# Mutating a nanobody against a HIT family hydrolase

The target is a diadenosine tetraphosphate hydrolase of the HIT family, from Actinomycetes.

Target sequence, possibly a single domain: MSESETGRDTEGPGGTNGTESASETLFERIIAREIPADIVYETDTTLAFRDISPQASTHVLVVPKARHRTVADLAAADPGLLAEVVATAAKVAELEGLHDGYRIVFNTGPDAGQTVFHVHAHVLGGEQLGHFGRSSQ

Starting nanobody (VHH): QVQLVESGGGLVQPGGRLRLSCAASGFLSSLDVVQWYRQSPGTERELVAAIWIESGKADYGDSVKGRFTISRDNAKTTVYLEMNSLKPEDTATYYCSAWRGDDLYWGRGTQVTVSS

The site centers on a hydrophobic patch of the target, formed by helical L26 and I30 and loop residues I35, P36 and I52. Charged E24, R29 and E34 and the loop from T115 to F117 also contribute.

At the start, binder W52 in CDR2 rests against target L26, I30 and I52, while binder W99 in CDR3 covers target E24, T25, L26, R29 and I35. Binder Q35 and D102 hydrogen-bond to the target backbone at E34 and F117, respectively. Numbering is sequential along each chain and follows no antibody scheme.

All structures and binding effects here are a prediction model's estimates, presumably sensible but not measured.

## D103N+L104R

This pair of CDR3 mutations scores above the starting design and becomes the current lead. Binder L104 only grazes target T19 and R29, whereas R104 makes a backbone-to-backbone hydrogen bond with T19 and a salt bridge with target E24, despite lying near the positive R29. Binder position 103 goes from no stable contact to brushing T19.

Elsewhere, binder Y37 gains a hydrogen bond to target E34, and binder W52 gains one to the backbone of target P36, which now touches binder K57 instead of A50. Because the mutations arrive together, neither can be credited alone.

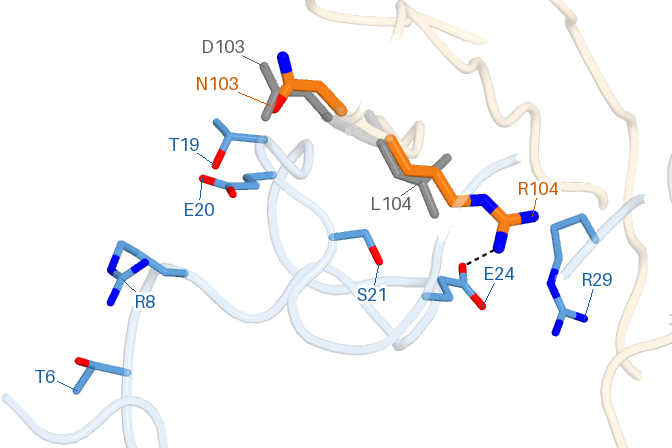
D103N+L104R near target T19, E24 and R29, with old side chains in gray, new ones in orange and target residues in blue. These views use one predicted model apiece and draw its polar contacts as dashes; only those that persist from model to model count as bonds in the text.

## R104K

Lysine at binder position 104 scores far below the current lead. It trades arginine's bonds to target T19 and E24 for a salt bridge with target E11. Positive charge alone therefore seems insufficient, and arginine's reach or its broad hydrogen-bonding tip may matter.

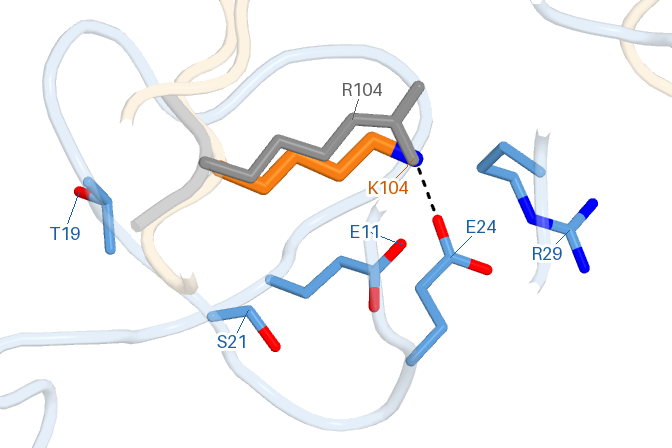
R104K with target E11, T19, E24 and R29.

## G101P

G101P, in CDR3, is predicted to be severely damaging. The glycine lightly touches target L26, T115 and V116, and the proline variant cannot be placed reliably on the target. Proline restricts the backbone, so it may forbid a loop shape that glycine allows.

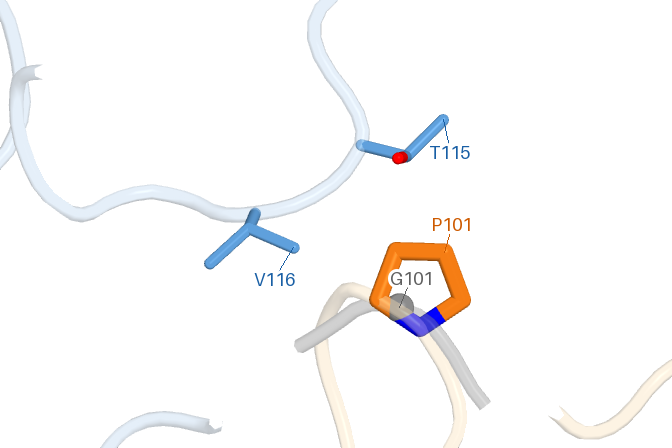
G101P laid onto the current lead's pose, beside target T115 and V116.

## R104V

The valine variant is expected to be a much weaker binder. No dependable complex emerges to compare with arginine's contacts at target T19 and E24. A short, branched, nonpolar side chain may be a poor match for this polar region.

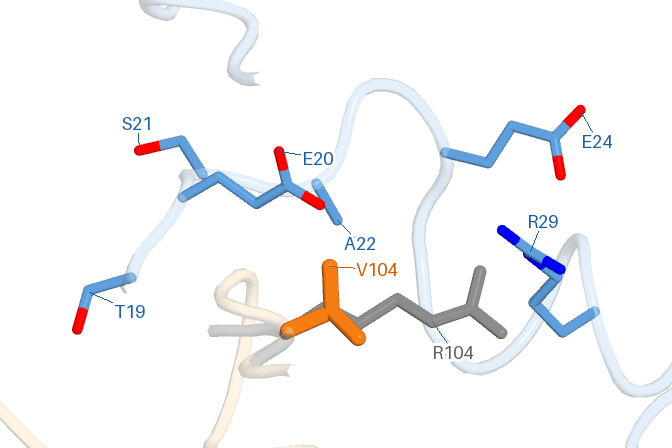
R104V with target T19, E24 and R29.

## R104N

R104N is computed to be unfavorable. Asparagine hydrogen-bonds to target R29 in place of arginine's links to T19 and E24. The nanobody also moves, and its Y95 loses contact with target P13, so the new bond apparently fails to repay what is lost.

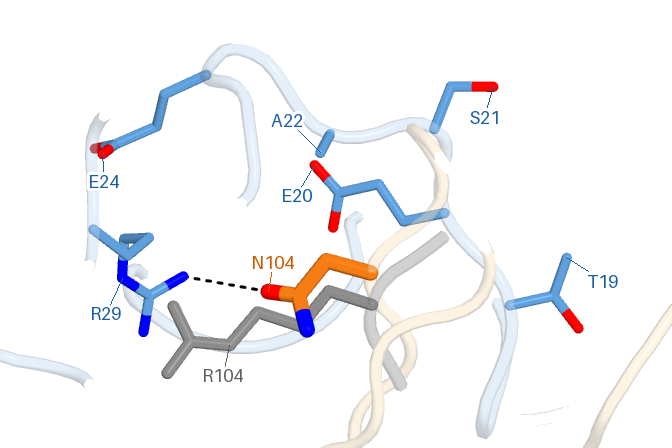
R104N near target T19, E24 and R29.

## Y105P

Proline at CDR3 position 105 is predicted to be tolerated, scoring about level with the current lead, which keeps tyrosine. The ring's contact with target T19 disappears, and binder W106 replaces binder Y95 against target P13. The tyrosine's contact seems dispensable, or is offset by this exchange.

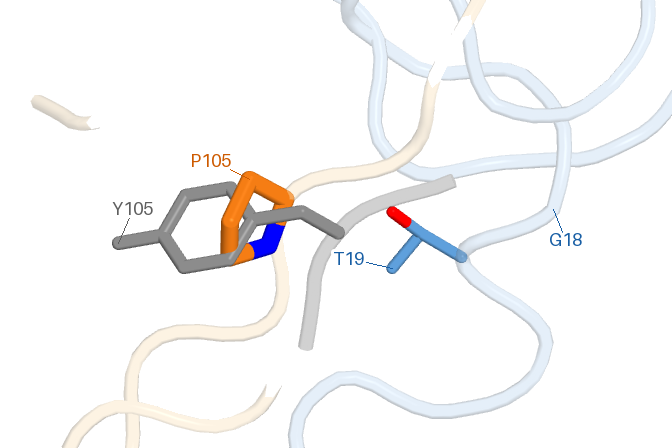
Y105P beside target G18 and T19.

## D102R

This charge reversal in CDR3 scores far below the current lead. Binder D102 lies against target F117 and hydrogen-bonds to its backbone, while the arginine variant has no trustworthy placement. A long hydrogen-bond donor probably cannot stand in for a short acceptor.

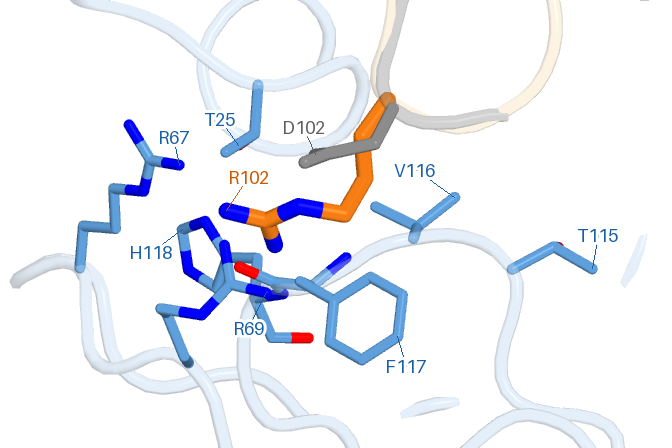
D102R overlaid on the current lead's pose, with target R67, R69 and T115 through H118.

## W99F

W99F is computed to be highly unfavorable. The binder's tryptophan spans target E24, T25, L26, R29 and I35, and with phenylalanine the complex becomes uncertain. The smaller ring may be unable to cover so wide a surface.

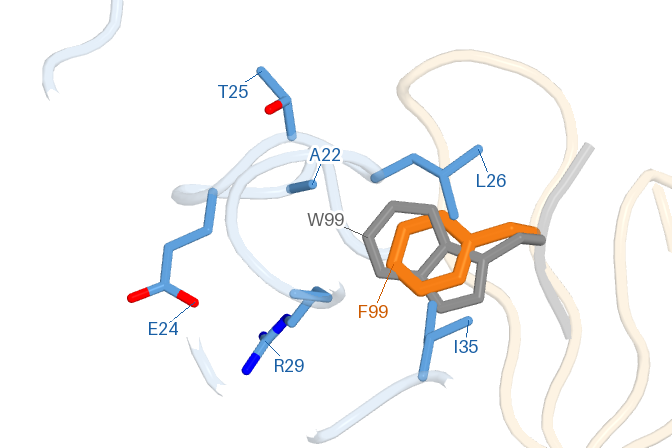
W99F with target E24, T25, L26, R29 and I35.

## D102S

With serine at position 102, the nanobody is expected to be a weaker binder. Aspartate's contacts with target F117 give way to hydrogen bonds from serine's backbone and side chain to the backbone of target T115. This suggests that the F117 interaction, or the negative charge, is worth more than its replacements.

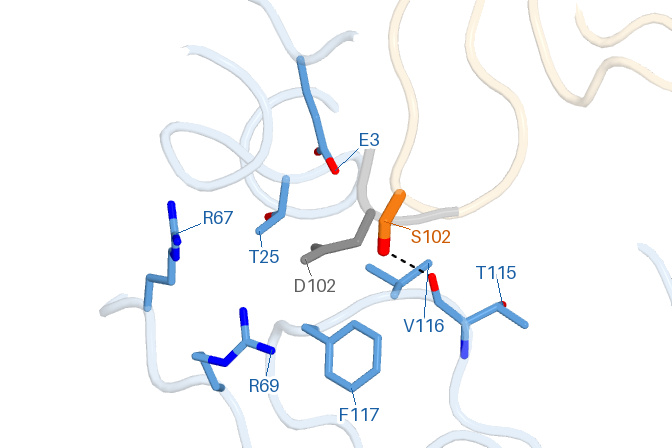
D102S beside target T115, V116 and F117.

## K57L

K57L, in CDR2, is predicted to be advantageous and joins D103N+L104R in the current lead. Lysine touches target P36, A37 and I52, whereas leucine touches just P36, so added contact does not explain the gain. An uncharged, hydrophobic side chain may simply suit this nonpolar surface better.

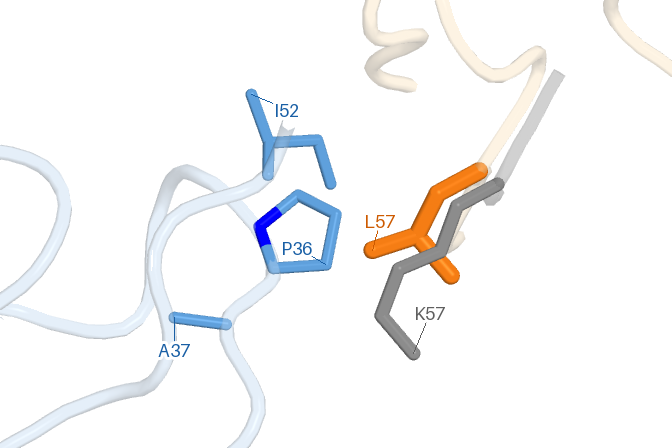
K57L with target P36, A37 and I52.

## W99T

Threonine at binder position 99 is predicted to be very damaging. In the current lead, tryptophan lies across target E24, T25, L26 and R29, and the variant finds no convincing fit. As with phenylalanine, losing the broad indole ring is a likely cause.

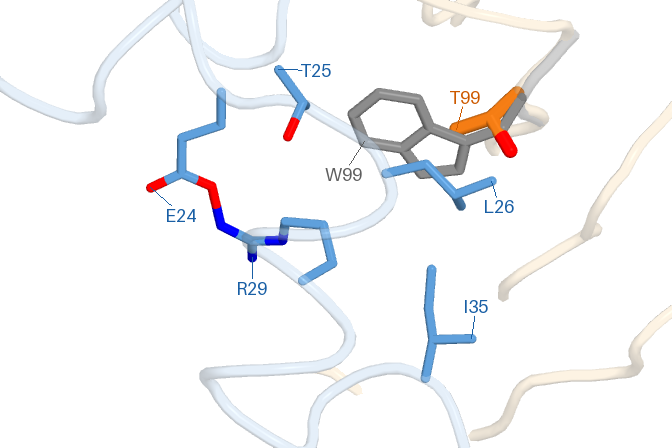
W99T superimposed on the current lead's pose, near target E24, T25, L26, R29 and I35.

## R104D

R104D scores below the current lead. In that lead's model, binder R104 no longer shows its bonds to target T19 and E24, but remains near the like-charged R29. Aspartate turns this apparent repulsion into a salt bridge, the nanobody repositions, and binder Q35 also hydrogen-bonds to R29. These attractive-looking contacts do not explain the decline.

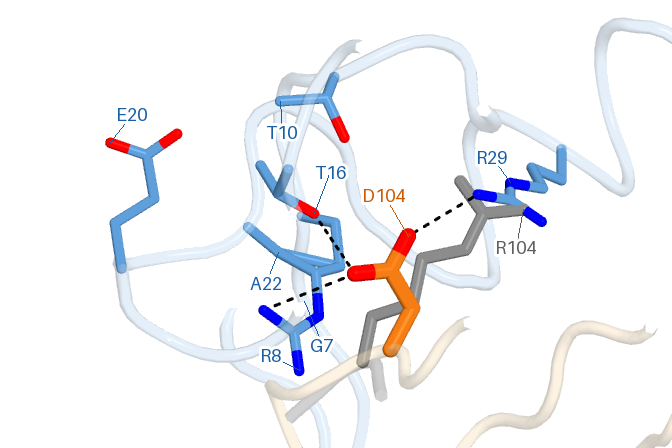
R104D with target E20, A22 and R29.

## S55N

This CDR2 mutation is computed to be favorable and is carried into the current lead. Serine and asparagine both rest against target I52, so the contacts offer no clear reason. The nanobody settles differently, which may improve the fit overall.

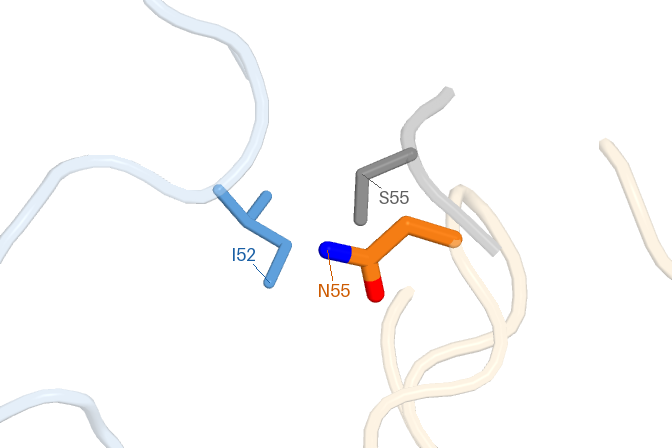
S55N beside target I52.

## V33Y

The V33Y variant, altered in CDR1, is expected to be a far weaker binder. Valine sits against target I35, but with tyrosine no reliable arrangement is found. The large ring may crowd a space suited to a compact side chain.

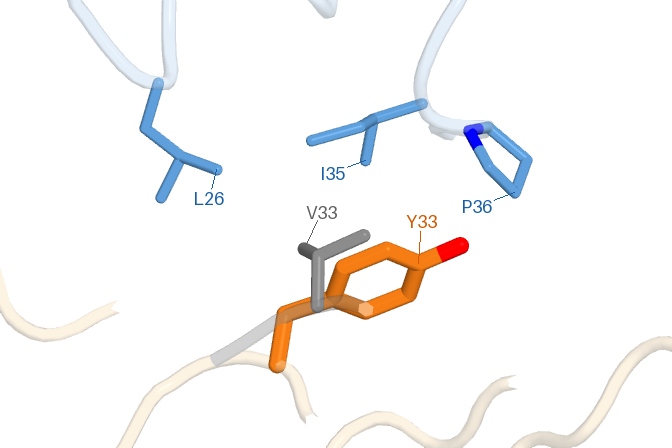
V33Y with target L26, I35 and P36.

## D59I+D102T

Together, these mutations score far below the current lead. In CDR2, isoleucine keeps aspartate's contact with target P36 and adds I35. In CDR3, threonine has no lasting target contact, giving up aspartate's fit against target V116 and F117 and its bond to the F117 backbone. The nanobody also shifts. The other variants at 102 make D102T a suspect, but neither mutation is tested alone.

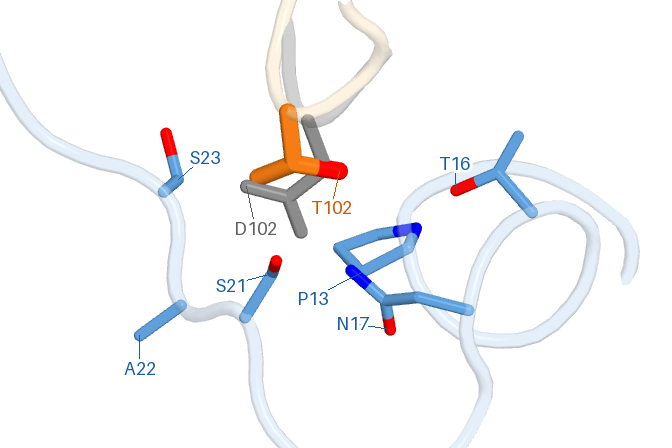
D102T with the old binder laid onto the new pose, near target P13, T16, N17 and S21 through S23.

## L57M

Methionine at binder position 57 is predicted to be roughly neutral, and the current lead keeps leucine. In that lead, leucine reaches target P36 and I52, while methionine touches only P36 in a shifted complex. Either hydrophobic side chain seems adequate here.

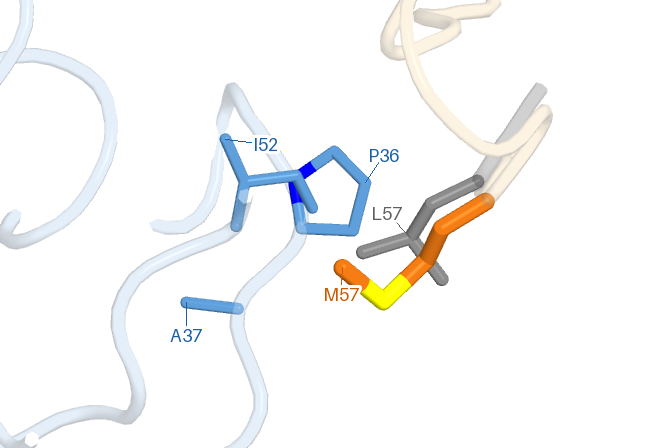
L57M with target P36, A37 and I52.

## The final design

The best design carries S55N+K57L+D103N+L104R and scores far above the start, with a confidently predicted interface.

Final sequence: QVQLVESGGGLVQPGGRLRLSCAASGFLSSLDVVQWYRQSPGTERELVAAIWIENGLADYGDSVKGRFTISRDNAKTTVYLEMNSLKPEDTATYYCSAWRGDNRYWGRGTQVTVSS

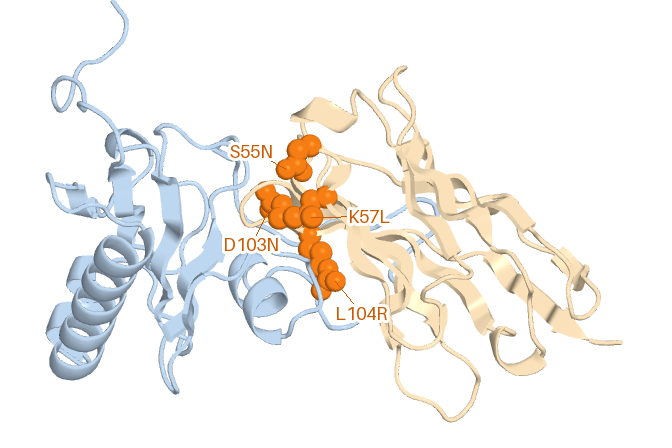
The whole final complex, with the target in pale blue, the binder in pale orange and side chains that differ from the start as orange spheres.

## What this target wants from a binder

The predictions favor a hydrophobic center built around binder W52 and W99. W52, never mutated here, contacts target L26, I30, I35, P36 and I52. W99 covers target E24 through L26 and R29, and both smaller replacements fare badly. Around them, the preferred binder residues are compact valine at 33, asparagine over serine at 55, and leucine or methionine at 57.

Among polar positions, the models favor binder D102 against target F117, and binder R104, introduced alongside N103. Arginine outscores every replacement tried, although its final contacts do not show why. Binder Q35 and Y37 hydrogen-bond to target E34, and binder E54 to target S53, but their importance is untested.

The predictions argue against shrinking binder W99, replacing D102 or R104, and placing proline at 101 or a bulky ring at 33. They also caution against judging a mutation by one new salt bridge or hydrogen bond, since the whole design can still score lower.